# Side-chain changes in a helical minibinder against the terminase small subunit

The starting design was an 82-residue minibinder that laid two helices against the helices of its target, the terminase small subunit. All structures and effects on binding described here were computed, not measured.

Target sequence: MSKKDLDTLIDEALDNIRSDRQSAKEFLNEIANHIAKDPEQNKYLSPVAAKHVETMQRSNEQLVKIIGIRQKGQASKMSLSDEDKDSIFDLIQDSPTDVN

Starting design: SEEEKEILEDIKELQKIYDNLEEIEASNEEVVEEAEEIKDNSDGKVKKHAEKILDSAKNVKRAIDLKKLMVRLEIKELRKKL

In silico complex, binder last:
Amino acid sequence: MSKKDLDTLIDEALDNIRSDRQSAKEFLNEIANHIAKDPEQNKYLSPVAAKHVETMQRSNEQLVKIIGIRQKGQASKMSLSDEDKDSIFDLIQDSPTDVN
Amino acid sequence: SEEEKEILEDIKELQKIYDNLEEIEASNEEVVEEAEEIKDNSDGKVKKHAEKILDSAKNVKRAIDLKKLMVRLEIKELRKKL
């Protein structure tokens, strides 16, 4: 699996976050405008809608953590590349993937 | 080495993220079950709202599967550096 494939999956995941935000906004508006007018039905539906919004939020928080770890790894790779510029002879002989 | 220690810590955090996603998936299945119960025992606007929650929860399931895949791929990439 290449870096290009993972970047494509990240873009798809960001689109899913945007969709989840829109869905959560719609559910909160429906609770405020429609369900509050019928207290008996609101008793059952509101807890499910709230749990759903929380579930979406928790899922998106995990995505942020995944992206953060990936970006940390990319920054570390760039730092090693800068050191290799100072050591041209070592760069010719060494693999950059295992340098420490 | 310090680099290997950081990589192993990141893999451990990704494994914890995967476990969290499984817990979130279970919570989402509860939403599905609860929304289906309301849908089957209601009519009118309440039934329509339950159906919308149910459709959205199915999309969340697919998003969780994608996130699990992202975790497995990132762990695989990190293991190549060890």

The binder's first helix ran along the target from Ile69, past Gln62 and Thr55, to Tyr44. Its second helix returned past the target's His34 and Phe27 and ended near Leu63, Ile66 and Arg70. Each trial mutated the parent sequence, meaning the best design up to that point.

## 1. K67H and E74F

Binder Lys67 hydrogen-bonded to target Ser59 and Asn60, and binder Glu74 formed a salt bridge with target Arg70. In the K67H/E74F variant, the predicted interaction was strengthened, and both mutations were carried forward. His67 kept the bond to Ser59, while Phe74 lay against target Leu6, Ile69 and Arg70, and binder Glu77 took over the salt bridge. Added nonpolar contact may have helped, but neither mutation was tested alone.

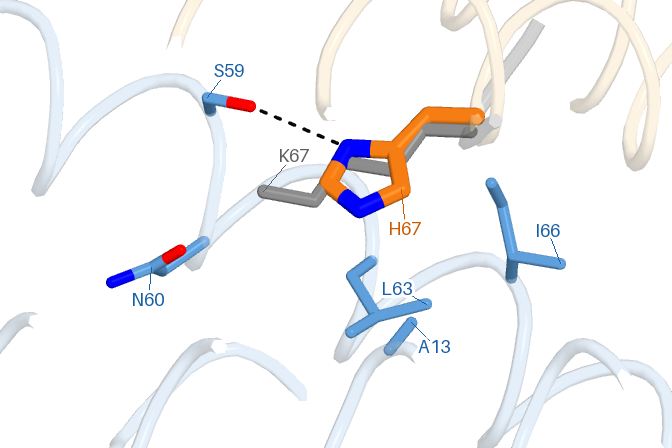
K67H, with the old side chain in gray, the new one in orange, and target residues including Ser59, Asn60 and Leu63 in blue. Throughout, dashed lines are the polar contacts of just the one model drawn; the text goes by what most predictions agree on, which may be fewer bonds.

## 2. L66Y and L73P

Binder Leu66 rested on target Leu9 and Ala13, and binder Leu73 on target Met1. The L66Y/L73P variant was predicted to engage the target less strongly than the parent sequence did. Tyr66 hydrogen-bonded to target Glu12, but binder Phe74 lost target Leu6. Proline cannot donate a backbone hydrogen bond and may have distorted the second helix.

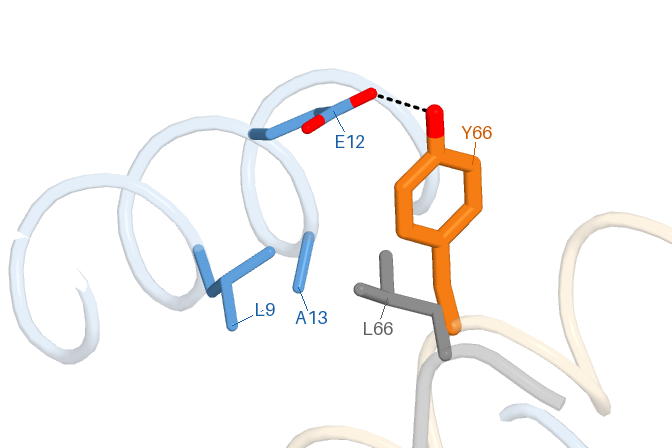
L66Y beside target Leu9, Glu12 and Ala13.

## 3. L73D and K81R

Binder Leu73 touched target Met1, and binder Lys81 lay near the like-charged target Lys77. With L73D and K81R introduced, the computed affinity fell. Neither new residue held a lasting contact, and binder Leu66 parted from target Leu9, suggesting looser nonpolar packing near the target's N-terminus.

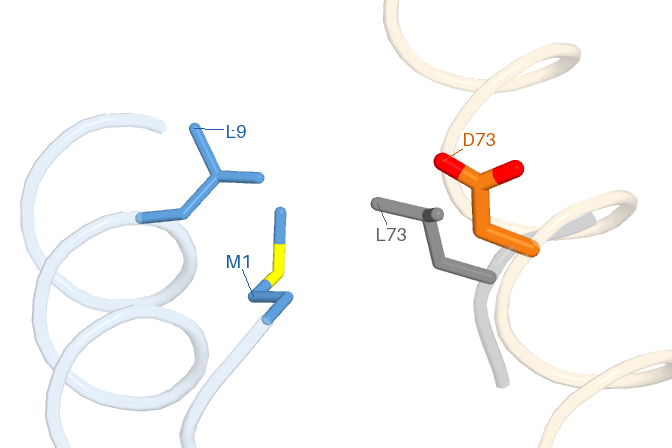
L73D with target Met1 and Leu9.

## 4. E30Q

Binder Glu30 formed a salt bridge with target Lys51. In the E30Q variant, the modelled interaction was preserved, and the parent sequence was retained. Gln30 hydrogen-bonded to the same lysine, so a neutral partner apparently sufficed.

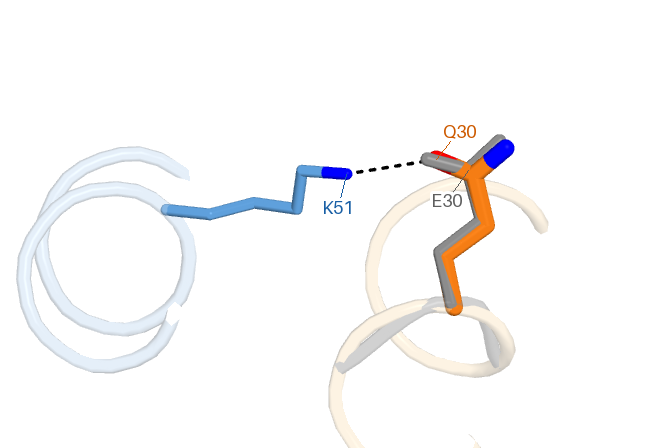
E30Q next to target Lys51.

## 5. A63D

Binder Ala63 had no persistent target contact in the parent sequence. The A63D variant was predicted to engage the target more strongly, and became the new parent. The contacts did not explain the gain: Asp63 sat near target Asp20, a like charge, and binder His49 lost its contacts with target Glu30.

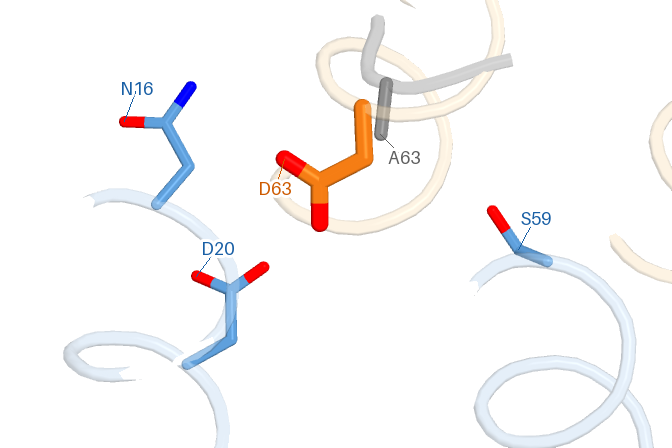
A63D among target Asn16, Asp20 and Ser59.

## 6. I38V and K52Q

Binder Ile38 contacted target Tyr44, Leu45 and Val48, while binder Lys52 touched target Phe27 and paired with target Glu30. With I38V and K52Q introduced, the predicted affinity rose, and both were kept. Val38 gave up Val48, Gln52 gave up the salt bridge, and binder Val46 gained target Leu45. The smaller valine may have let the helices settle closer, although the two mutations were not separated.

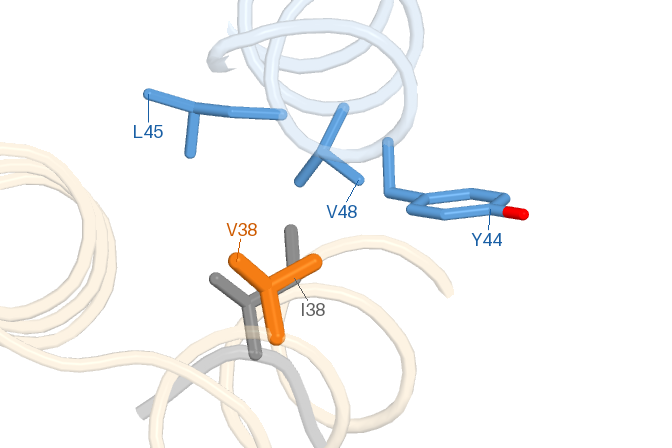
I38V against target Tyr44, Leu45 and Val48.

## 7. E77A

Binder Glu77 supplied the salt bridge to target Arg70. In the E77A variant, the computed interaction was weakened. Ala77 touched target Met78 in a shifted pose, and binder Leu66 left target Leu9 and Glu12. The charge pair had probably helped to hold this end of the helix in place.

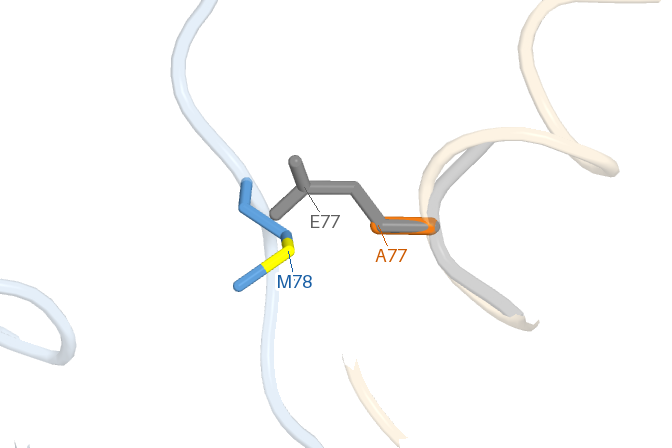
E77A near target Met78, with the old binder superposed on the new pose.

## 8. I24A and F74E

Binder Ile24 lay on target Arg58, Ser59 and Gln62, and binder Phe74 on target Leu6, Ile69 and Arg70. The I24A/F74E variant was predicted to engage the target about as strongly as the parent sequence, and was not adopted. Ala24 only grazed the target, while Glu74 still touched Leu6 and reclaimed the Arg70 salt bridge from binder Glu77. The aromatic ring thus seemed dispensable in this background.

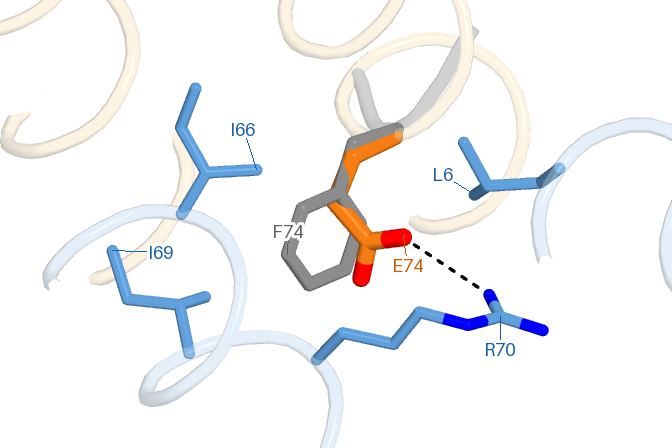
F74E with target Leu6, Ile66, Ile69 and Arg70.

## 9. K45N and M70F

Binder Lys45 leaned on target His34, and binder Met70 sat among target Leu6, Leu9, Ile10, Leu63 and Ile66. With K45N and M70F introduced, the modelled affinity fell. Asn45 scarcely reached His34, and Phe70 contacted only target Ile10 and Ala13. The rigid ring probably fitted this hydrophobic pocket less well than flexible methionine, though K45N may have contributed.

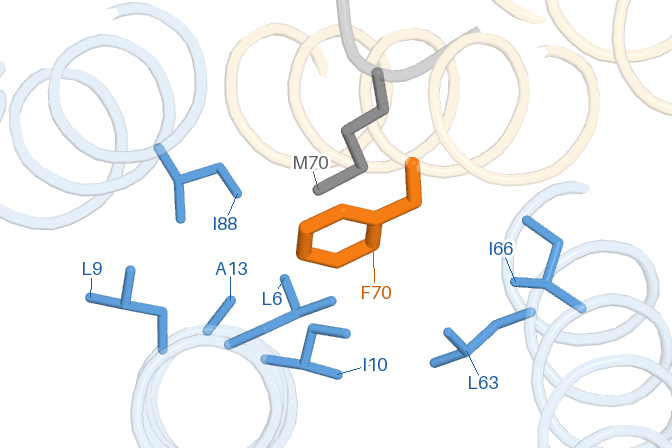
M70F amid target Leu6, Leu9, Ile10, Ala13, Leu63 and Ile66.

## 10. M70F and F74Y

Binder Met70 and Phe74 shared target Leu6 and also reached target Ile66 and Ile69, respectively. In the M70F/F74Y variant, the predicted interaction was weakened. The pose shifted, leaving Phe70 with only target Ile10 and Tyr74 with only target Arg70. This second loss involving M70F pointed to a poor fit at position 70, without isolating it.

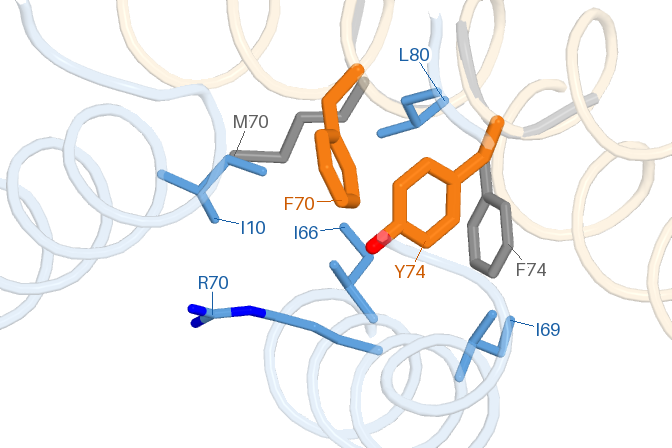
M70F and F74Y near target Ile10, Ile66, Ile69 and Arg70, with the old binder superposed on the new pose.

## 11. V60Y and H67Q

Binder Val60 brushed target His52, Thr55 and Met56, while binder His67 bonded to target Ser59 and touched Leu63. The V60Y/H67Q variant was predicted to engage the target less strongly than the parent sequence did. Gln67 reproduced the histidine's contacts, and Tyr60 met target Met56 and bonded to Ser59. However, binder Ile24 and Asn28 each lost a contact, suggesting that the bulky tyrosine displaced the first helix.

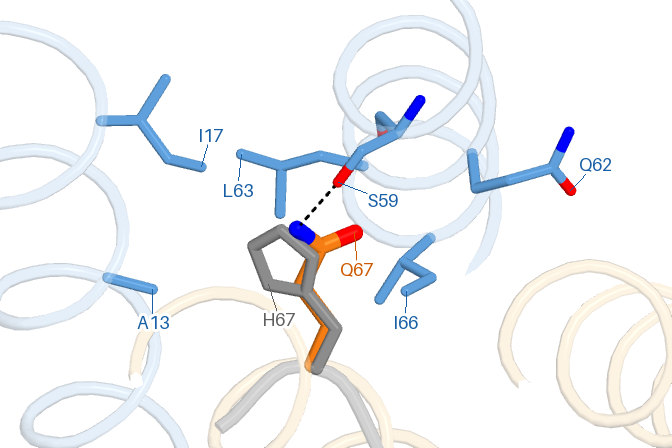
H67Q beside target Ser59, Gln62, Leu63 and Ile66.

## 12. S56P and R62P

Binder Ser56 touched target Phe27 and hydrogen-bonded to His52, and binder Arg62 touched target Asn16 and paired with Asp20. With S56P and R62P introduced, the computed affinity fell sharply. Pro56 retained only a faint contact with His52, and Pro62 had no stable partner. Besides removing polar interactions, two prolines probably disrupted the middle of the second helix.

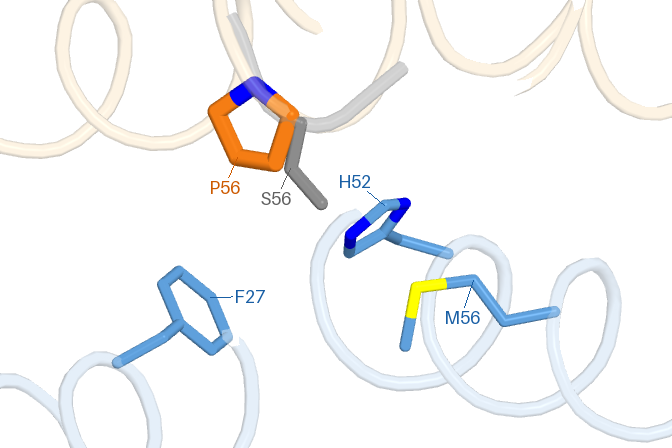
S56P with target Phe27, His52 and Met56.

## 13. E23S and V31Q

Binder Glu23 lightly touched target Arg58, and binder Val31 rested on target Lys51 and His52. In the E23S/V31Q variant, the modelled interaction was preserved, and the parent sequence stood. Ser23 hydrogen-bonded to Arg58, and Gln31 to target His52, Thr55 and the Lys51 backbone. These gains may have been offset by losing binder Glu30's salt bridge and binder His67's hydrogen bond.

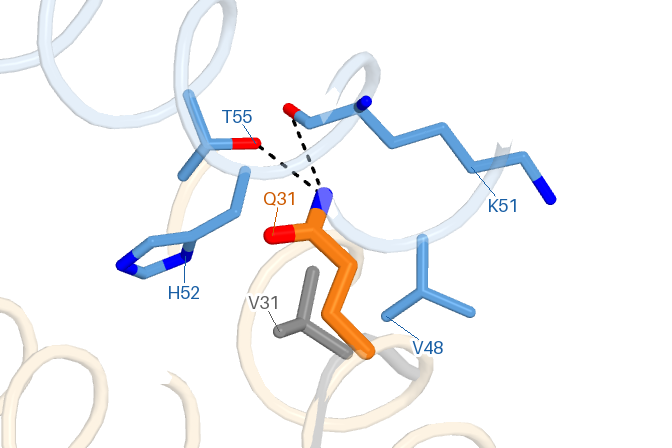
V31Q among target Val48, Lys51, His52 and Thr55.

## 14. I64Q

Binder Ile64 made marginal contact with target Ser59. The I64Q variant was predicted to engage the target about as strongly as the parent sequence, and was set aside. Gln64 gained a hydrogen bond to Ser59 while binder His67 lost its own, apparently an even exchange.

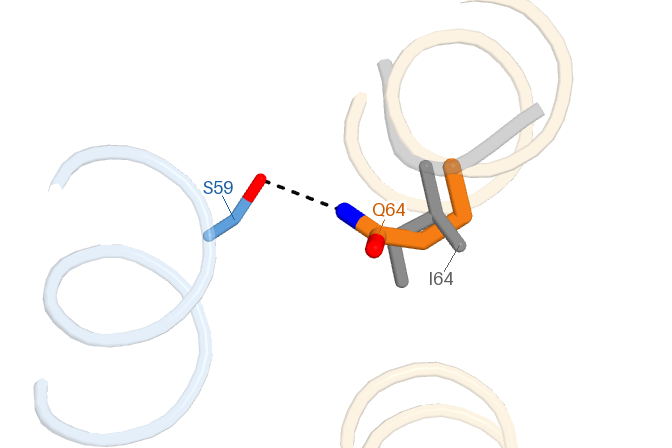
I64Q next to target Ser59.

## 15. L69K

Binder Leu69 lay against target Leu9. With L69K introduced, the predicted affinity held steady, and leucine was retained. Lys69 kept the contact, presumably through the nonpolar stem of its side chain.

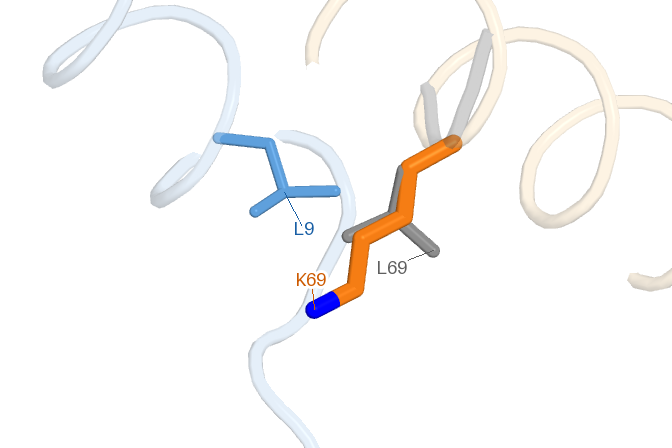
L69K beside target Leu9.

## 16. I17L and M70D

Binder Ile17 contacted target Lys65 and Ile66, and binder Met70 occupied the hydrophobic pocket. In the I17L/M70D variant, the computed interaction was greatly weakened. Leu17 touched target Gln62 and Lys65, while Asp70 abandoned the pocket for a salt bridge with target Arg70. Because I17L was conservative, the emptied pocket was the likelier cause.

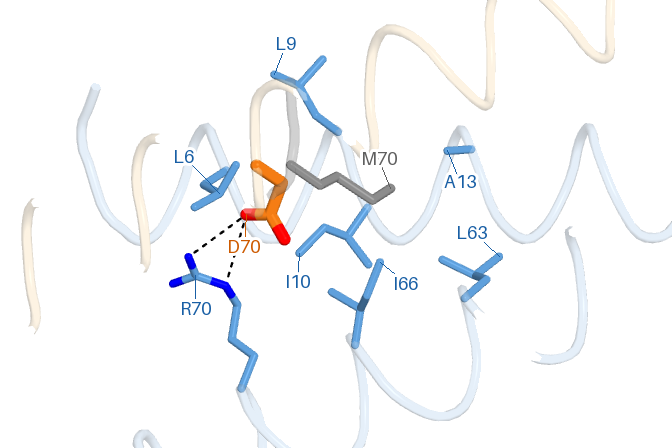
M70D with target Leu6, Leu9, Ile10, Leu63, Ile66 and Arg70.

## 17. D63N

Binder Asp63 only skimmed target Asn16 and Ser59. The D63N variant was predicted to engage the target about as strongly as the parent sequence, which was kept. Asn63 hydrogen-bonded to target Asp20. The earlier benefit of A63D therefore seemed not to require a negative charge.

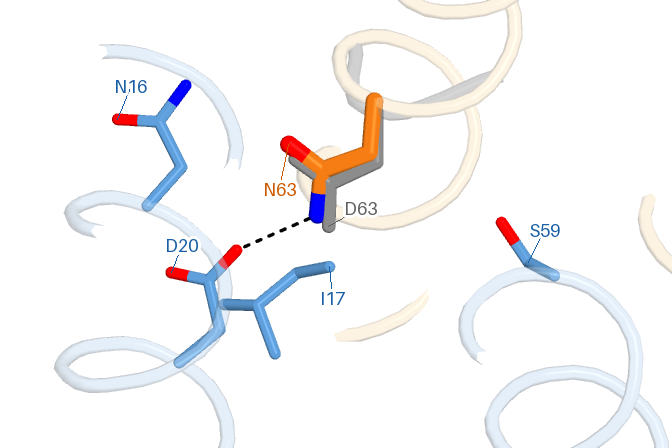
D63N among target Asn16, Ile17, Asp20 and Ser59.

## 18. E34N and F74L

Binder Glu34 touched target Val48 and paired with target Lys51, while binder Phe74 covered target Leu6, Ile69 and Arg70. With E34N and F74L introduced, the modelled affinity held steady, and neither was adopted. Leu74 matched the ring's contacts. Asn34 kept Val48 but lost the salt bridge, perhaps cheaply because binder Glu30 still paired with Lys51.

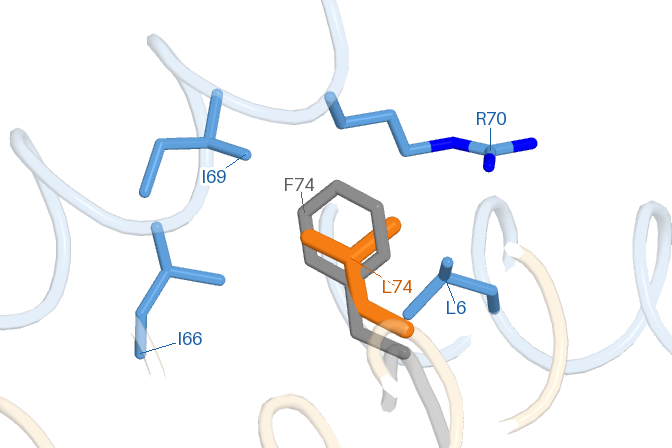
F74L against target Leu6, Ile66, Ile69 and Arg70.

## 19. D10P

Binder Asp10 touched target Ile69 and formed a salt bridge with target Lys72. In the D10P variant, the predicted interaction was preserved, leaving the parent sequence in place. Pro10 made only glancing contact with Ile69. Its location at the edge of the interface may explain why proline was tolerated.

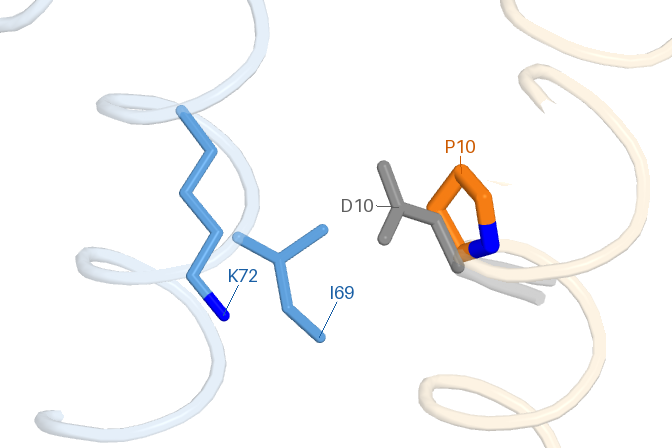
D10P near target Ile69 and Lys72.

## The final design and the target's preferences

The best design carried I38V, K52Q, A63D, K67H and E74F. Its predicted binding was far better than that of the starting design, and its interface was modelled with confidence.

Final design: SEEEKEILEDIKELQKIYDNLEEIEASNEEVVEEAEEVKDNSDGKVKKHAEQILDSAKNVKRDIDLHKLMVRLFIKELRKKL

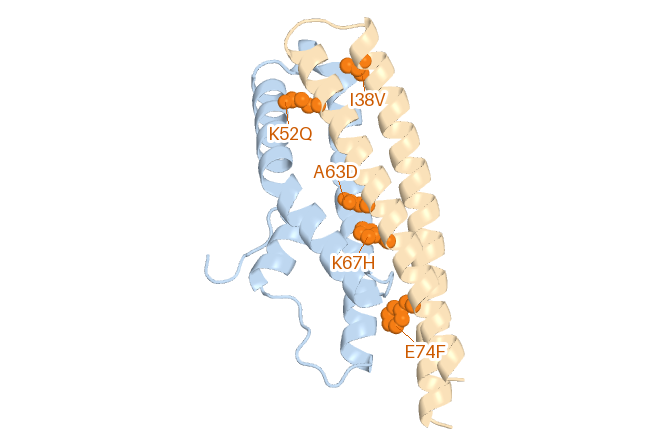
The final complex, with the target in pale blue, the binder in pale orange and the mutated side chains as orange spheres.

The predictions favored a binder anchored by its second helix. They preferred flexible, nonpolar Met70 in the pocket formed by target Leu6, Leu9, Ile10, Leu63 and Ile66, with binder Leu66 alongside. They also favored an acidic partner for target Arg70, supplied by binder Glu77, and a hydrogen-bonding partner for target Ser59, supplied by binder His67. Binder position 63 suited aspartate or asparagine, and position 74 accepted phenylalanine, leucine or glutamate in the combinations tried. Binder Val38 and Gln52 were favored as a pair.

The first helix contributed nonpolar contacts through binder Ile17, Leu21, Ile24 and Val31, but appeared more tolerant, and extra hydrogen bonds there brought no predicted gain. The predictions argued against removing the acid at binder position 77 and, on the evidence of paired mutations, against prolines in the second helix, phenylalanine or aspartate at 70, aspartate at 73 and tyrosine at 60.